Mutating a nanobody against a DUF4180 protein from Devosia

The target, a DUF4180 domain-containing protein from Devosia: MCELPPEGGLLGGELTGPDLIGEAYDADPDIIVVPVIRLAPGFLDLGTRIAGEVFQKMEQYGRRLVIQGDIATEVAASKALHDFVYETNRRGHHLFVPDHAGLIARLG

The starting binder, a nanobody of 116 residues: EVQLVESGGGLVQAGGSLRLSCAASGSISGIFVVGWYRQAPGKQRVVVASITGRGSIDYSNSVKGRFTISRDNAKNTVYLQMNSLKPEDTAVYYCWLMDIWYFDYWGQGTQVTVSS

Folding the sequences together gives this model.
Amino acid sequence: MCELPPEGGLLGGELTGPDLIGEAYDADPDIIVVPVIRLAPGFLDLGTRIAGEVFQKMEQYGRRLVIQGDIATEVAASKALHDFVYETNRRGHHLFVPDHAGLIARLG
Amino acid sequence: EVQLVESGGGLVQAGGSLRLSCAASGSISGIFVVGWYRQAPGKQRVVVASITGRGSIDYSNSVKGRFTISRDNAKNTVYLQMNSLKPEDTAVYYCWLMDIWYFDYWGQGTQVTVSS
């Protein structure tokens, strides 16, 4: 498991799915944890297709992606995002967790 | 693979109605969301309406109260009922689907033209 720091390129912007795997290359983790502050603008708007493309790349590379942080405002504003998060978490491969305690509870 | 085919576009006077259909074919193992985008000349493709695999529905503010999205799972078809059409609704309308494996698919588009 590799937990990315809050500093660095934004996922869905200058940091692509392959770049994300490259940033964690030395650890070669099964699970990459990305804090929500590292998400590019529009990542949580499914209509931009940014999240879908990133999750698709993680599927193709056989990596689990975990998004860690508070997204309650975005989830409340979009039923599509709410259901996307719900189904992702219910499937349990990729995860959205609110904080580090939530990460440990889901993976621990 | 999934194929999406739109139909129902055309020329209509302002205040009129159209119903778009999007028929999905191929191997669909499940969906996160399916819906409609539109692209007016010289503008970006933007979301109009969506319905999730769980049945939750979103509309853009510009179409709320005028458009209704629905689906018929037996026919693998999604509909967009467009009422009270305005000239600013003129665009190519695209069907879009994201499956549970995060692949997305687009139809070829259907032209809607609303004359004043």

The site was largely helical. One stretch of the target supplied L46, G47, R49, G52, F55, Q56, E59 and Q60. Another ran from S78 to R91, placing the aromatic F84 among charged residues such as K79, D83 and E87, with H94 in a loop beyond. The nanobody's CDR1 and CDR2 faced this second stretch, its framework met G47 and R49, and CDR3 spanned both. Numbering is sequential along each chain and follows no antibody scheme.

Nothing here was measured: every structure and every outcome came from computational prediction. Each mutant was built on the best design so far, called the reference, and compared with it. All mutations were in the binder.

1. D58G in CDR2 and F103S in CDR3 together gave a large predicted loss. In the reference, D58 hydrogen-bonded to the target's backbone at K79 and A80, and F103 rested against the target's Q56. The mutant could not be placed on the target with confidence, so its contacts were unknown. Glycine removes the carboxylate and serine removes the ring, and either loss might have been responsible.

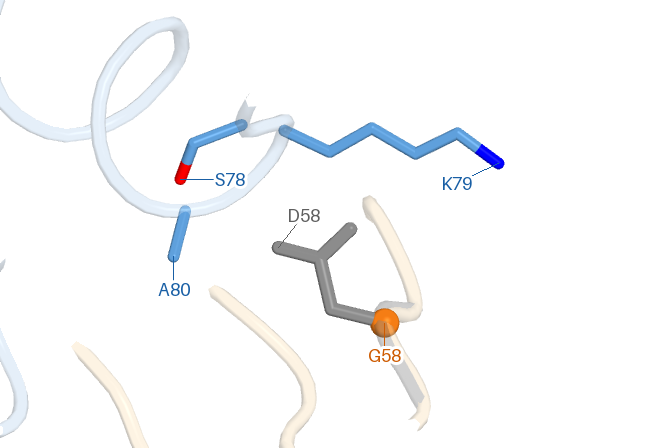
D58G laid onto the reference pose near target S78, K79 and A80, with the old side chain in gray, the new one in orange and the target's residues in blue. In every panel, a dashed line is a polar contact in that particular model; the description keeps to bonds found in a majority of the models.

2. The pair I57L and F103P was computed to be strongly unfavorable. The binder's I57 had made a backbone hydrogen bond to the target's K79, while F103 had covered Q56. No reliable complex emerged. Proline both removes the aromatic ring and restricts the backbone, making it a plausible culprit in CDR3, but its effect could not be separated from that of the leucine.

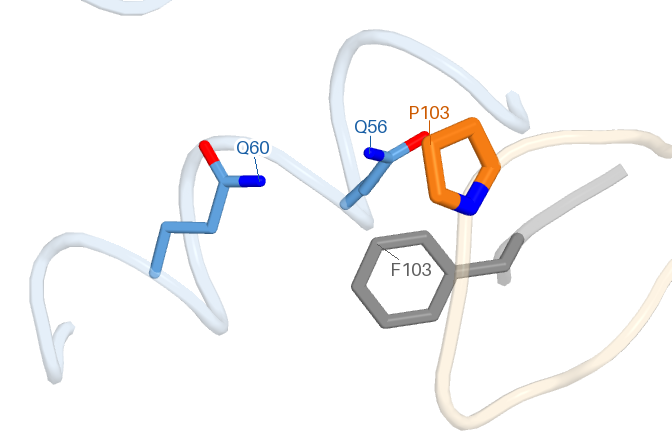
F103P overlaid on the reference pose, with target Q56 and Q60.

3. F32I, in CDR1, was predicted to improve binding. The phenylalanine had lain against the target's F84 and E87, whereas isoleucine touched only F84. A backbone hydrogen bond from the binder's I100 to the target's R91 also disappeared. A smaller aliphatic group may have fitted more comfortably beside F84, although the contacts alone did not explain the gain. This mutant became the reference.

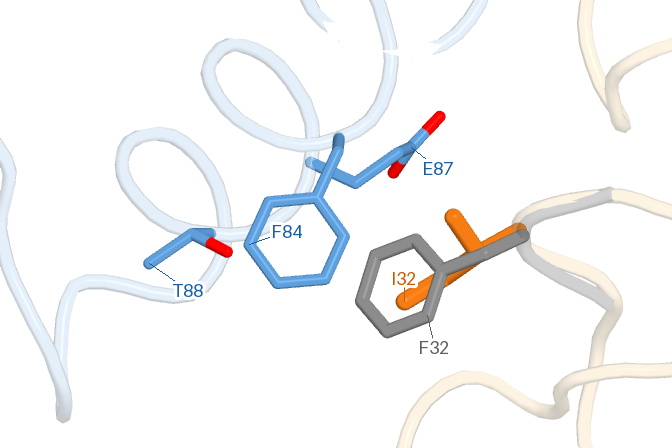
F32I beside target F84, E87 and T88.

4. R54S, in CDR2, was far inferior by the score. The arginine had formed a salt bridge with the target's D83 and leaned on Y86. Serine still hydrogen-bonded to D83, but offered neither the charge nor the reach. Nearby, the binder's S56 lost its hydrogen bond to D83, and D58 lost its bond to the A80 backbone. This suggested that the long cationic side chain helped seat the whole loop on an acidic part of the helix.

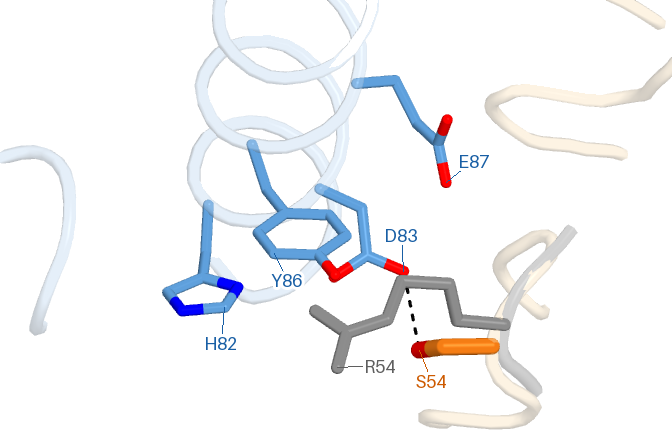
R54S with target H82, D83, Y86 and E87.

5. Combining S56T with D104E was predicted to be very harmful. S56, in CDR2, had touched the target's K79 and hydrogen-bonded to D83, while D104, in CDR3, had formed a salt bridge with R49. Each mutation kept the functional group and added just one carbon, yet the mutant had no dependable pose. One or both of these polar contacts may have needed precise geometry.

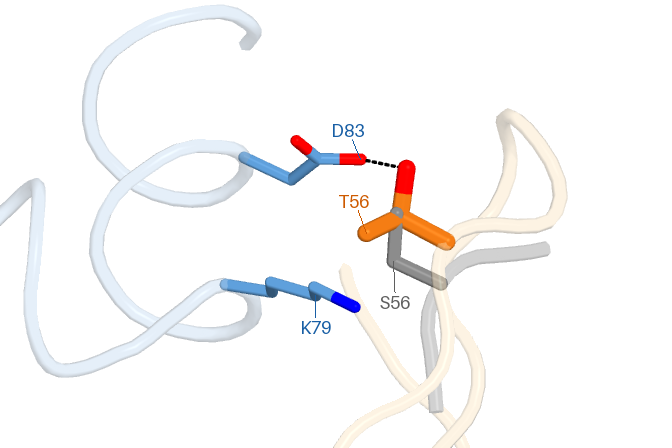
S56T near target K79 and D83.

6. I100L and Y102F, both in CDR3, were predicted to impair binding severely. I100 had only grazed the target's R91. Y102, by contrast, had nestled among F55, Q56, E59, F84 and H94 and hydrogen-bonded to T88. Phenylalanine keeps the ring but lacks the hydroxyl, which might have mattered here. With the binding mode uncertain and the leucine also present, that remained a guess.

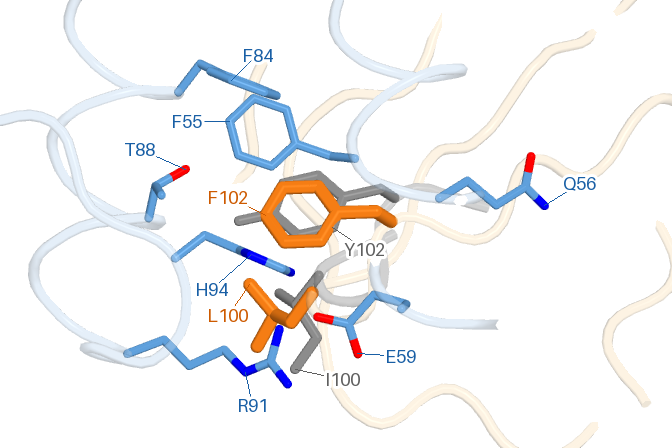
Y102F and I100L with target F55, Q56, E59, F84, T88, R91 and H94.

7. I32F with Y102V was another large predicted loss, and no trustworthy pose was found. The first mutation restored the original phenylalanine at the position facing the target's F84, so this mutant was simply the starting nanobody with Y102V. That pointed to the valine, which is much too short to fill the tyrosine's place between the target's F55 and F84 and has no hydroxyl to offer T88.

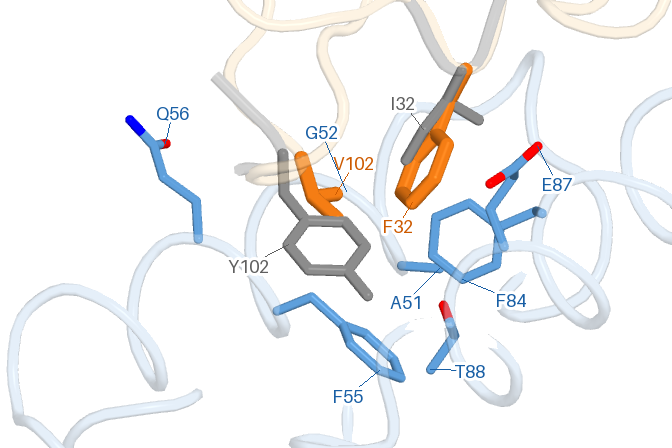
Y102V and I32F superimposed on the reference pose, with target A51, G52, F55, Q56, F84, E87 and T88.

8. The CDR3 mutations I100E and D104W were computed to be highly unfavorable. Like the isoleucine before it, E100 only brushed the target's R91. W104 made contact with L46, R49 and G52, but the salt bridge to R49 was gone, and the binder's framework R45 now lay close to that same arginine. Trading a charge pair for neighboring positive charges probably cost more than the tryptophan's extra surface returned, though the mutant did not isolate this effect.

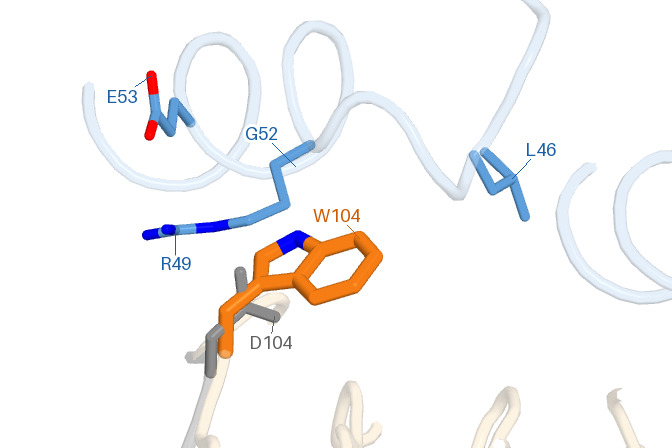
D104W among target L46, R49, G52 and E53.

9. D58E together with W101F was predicted to be helpful. In CDR2, the longer glutamate kept the hydrogen bonds to the target's backbone at K79 and A80 and also reached S78, touching it and hydrogen-bonding to it. In CDR3, F101 stayed against R91 but gave up the tryptophan's contact with E59. Elsewhere, the binder's F103 gained contact with the target's Q60, and I57 lost its backbone bond to K79. The acid's extra reach was an attractive explanation, but credit belonged to the pair, and both mutations joined F32I in the reference.

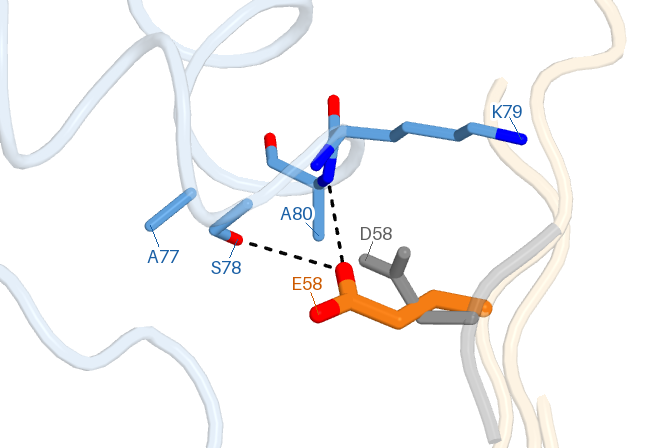
D58E with target A77, S78, K79 and A80.

10. F101I plus Y102H scored far below the reference. I101 still touched the target's R91. H102 kept the hydrogen bond to T88 and contact with F55 and F84, but no longer met Q56, E59 or H94, and the binder's F103 lost Q60. Preserving the hydrogen bond was not enough for this pair. The smaller, more polar ring may have filled the space poorly, and losing the aromatic at 101 may have added to the cost.

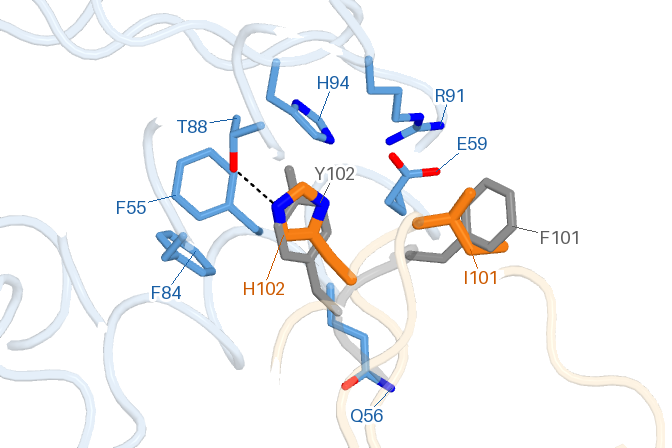
Y102H and F101I with target F55, Q56, E59, F84, T88, R91 and H94.

11. I57T was predicted to be harmless, with no clear benefit. Both isoleucine and threonine made only glancing contact with the target's K79, and a new contact between the binder's W96 and the target's R49 brought no evident advantage. This CDR2 side chain seemed to contribute little directly, which would explain why a polar replacement of similar shape was tolerated. The reference kept I57.

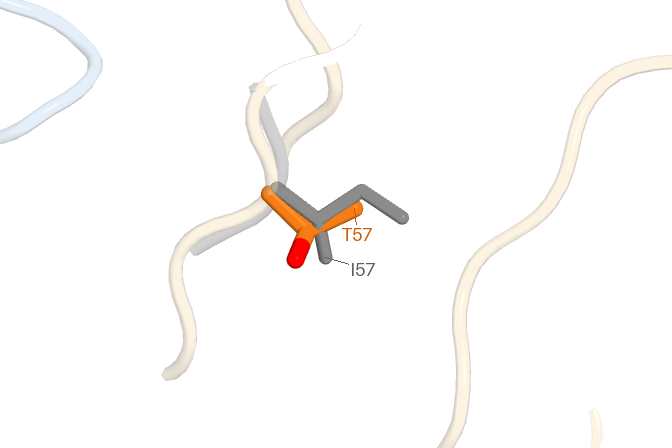
I57T, with no target residue near enough to be drawn.

12. Y102L on its own was predicted to impair binding greatly. Leucine kept contact with the target's F84, shifted toward L46, A51 and G52, and made a backbone hydrogen bond to Q56. It lost F55, E59, H94 and the bond to T88. The rest of the interface rearranged too: the binder's I32, V33 and T52 picked up E87, A80 and K79 respectively, while framework Y37 and V47 lost their hold around the target's G47 and R49. Hydrophobicity alone apparently could not replace the tyrosine, which seemed to set how the whole nanobody sat.

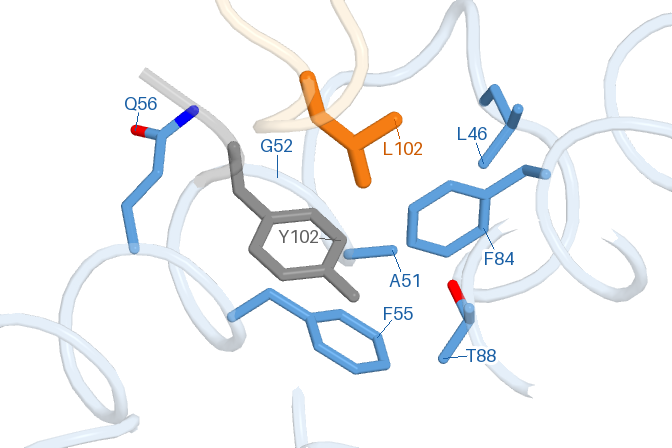
Y102L amid target L46, A51, G52, F55, Q56, F84 and T88.

13. The neighboring CDR1 mutations I32L and V33I gave a predicted gain. L32 kept the contact with the target's F84 and extended to E87, and I33 lightly touched A80, where valine had made no consistent contact. In CDR2, T52 now lay against A80 and R54 against E87. Small adjustments of aliphatic shape seem to have settled both loops more closely onto the helix, though neither mutation was tested alone. Both were carried into the reference.

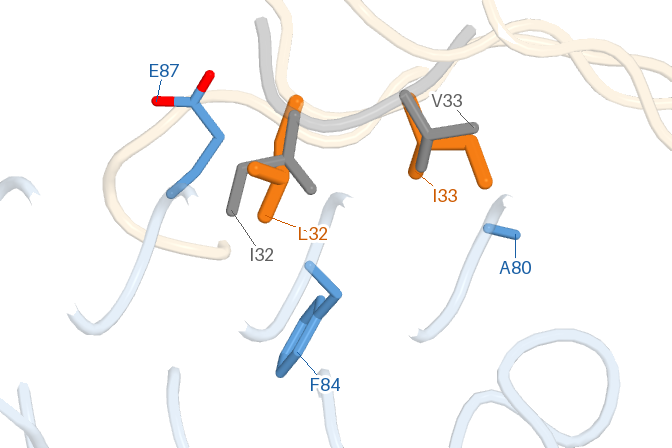
I32L and V33I with target A80, F84 and E87.

14. F101L with Y102F was inferior by the score. L101 only skimmed the target's E59 and R91, where the phenylalanine had rested on R91. F102 retained the tyrosine's neighbors, F55, Q56, E59, F84 and H94, and made a backbone hydrogen bond to Q56, but could not bond to T88. The retained ring may explain why the loss was milder than with other changes at 102, although Y102F had fared much worse in mutant 6, with a different partner and reference. The missing hydroxyl and the looser contact with R91 could both have contributed.

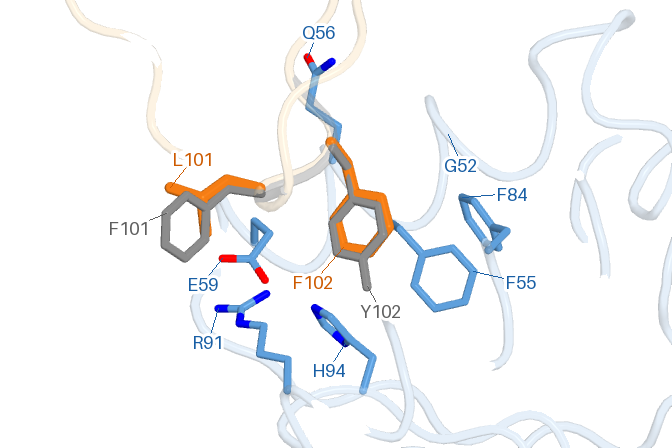
Y102F and F101L with target G52, F55, Q56, E59, F84, R91 and H94.

15. I100E alone was computed to be roughly neutral. The glutamate stayed at the fringe of the target's R91, as isoleucine had, and formed no salt bridge with it. The binder's R54 gained one with E87, to no clear effect. This tolerance suggested that D104W had caused most of the predicted loss in mutant 8, though the reference had since changed. I100 was retained.

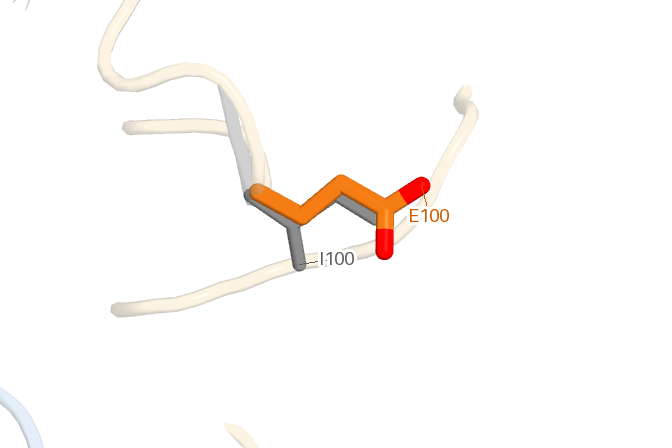
I100E, which had no target residue close enough to show.

16. S50R and Y102Q were jointly predicted to be very harmful. S50, in CDR2, had made slight contact with the target's A80, and Y102 had occupied its usual place among F55, F84 and T88. The model gave no convincing complex. Glutamine can hydrogen-bond but lacks a broad aromatic face, and arginine may have been too bulky at 50, so either could have unseated the binder.

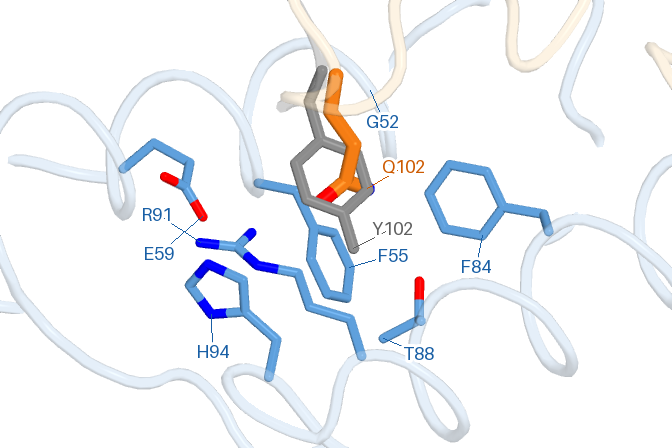
Y102Q placed on the reference pose, with target G52, F55, E59, F84, T88, R91 and H94.

17. G53I with I57T left predicted binding about the same. The glycine in CDR2 had made no lasting contact, whereas I53 reached the target's E87, which also gained a salt bridge from the binder's R54. T57 again only brushed K79. There was evidently room at 53, but a hydrocarbon beside a charged glutamate may have had little to offer. Neither mutation was kept.

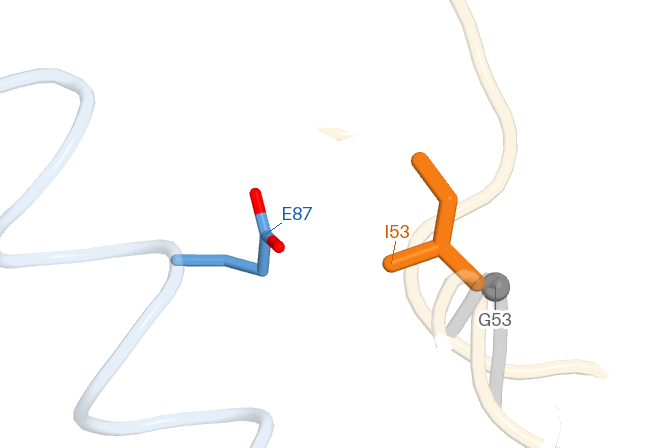
G53I next to target E87.

The best design overall was mutant 13, which carried F32L, V33I, D58E and W101F relative to the start. It was far superior to the starting nanobody by the score, and its interface was predicted with confidence.

Its sequence: EVQLVESGGGLVQAGGSLRLSCAASGSISGILIVGWYRQAPGKQRVVVASITGRGSIEYSNSVKGRFTISRDNAKNTVYLQMNSLKPEDTAVYYCWLMDIFYFDYWGQGTQVTVSS

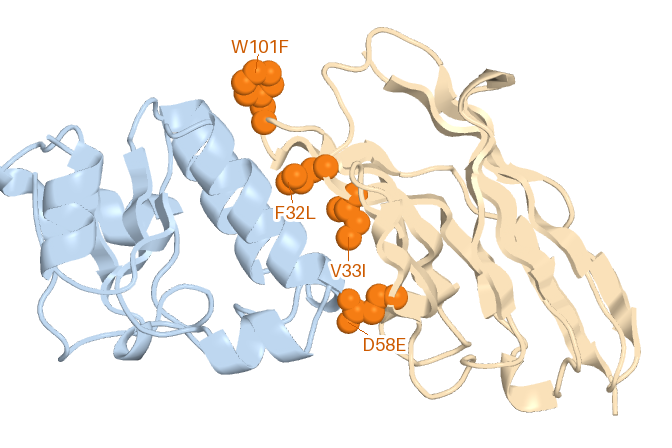
The whole final complex, with the target in pale blue, the binder in pale orange and the side chains that differ from the start as orange spheres.

For this target, the predictions favored above all a tyrosine at binder position 102, with its ring among the target's F55, Q56, E59, F84 and H94 and its hydroxyl available to T88. Every mutant that replaced it was a predicted loss. They also favored complementary charges: arginine at 54 for the target's D83 and, on evidence from paired mutations, aspartate at 104 for R49 and glutamate at 58 for the S78 to A80 segment.

Around these anchors, the preferred design had medium aliphatic side chains at 32 and 33 facing F84 and A80, serine at 56 bonding to D83, and phenylalanines at 101 and 103 against R91 and Q56, although most of these were never tested singly. Framework Y37, V47 and W106 lay against the target's G47 and R49 and were never varied. Positions 53, 57 and 100 accepted some changes without benefit. The predictions argued against shortening R54, removing the acid opposite R49, or giving up either the ring or the hydroxyl of Y102.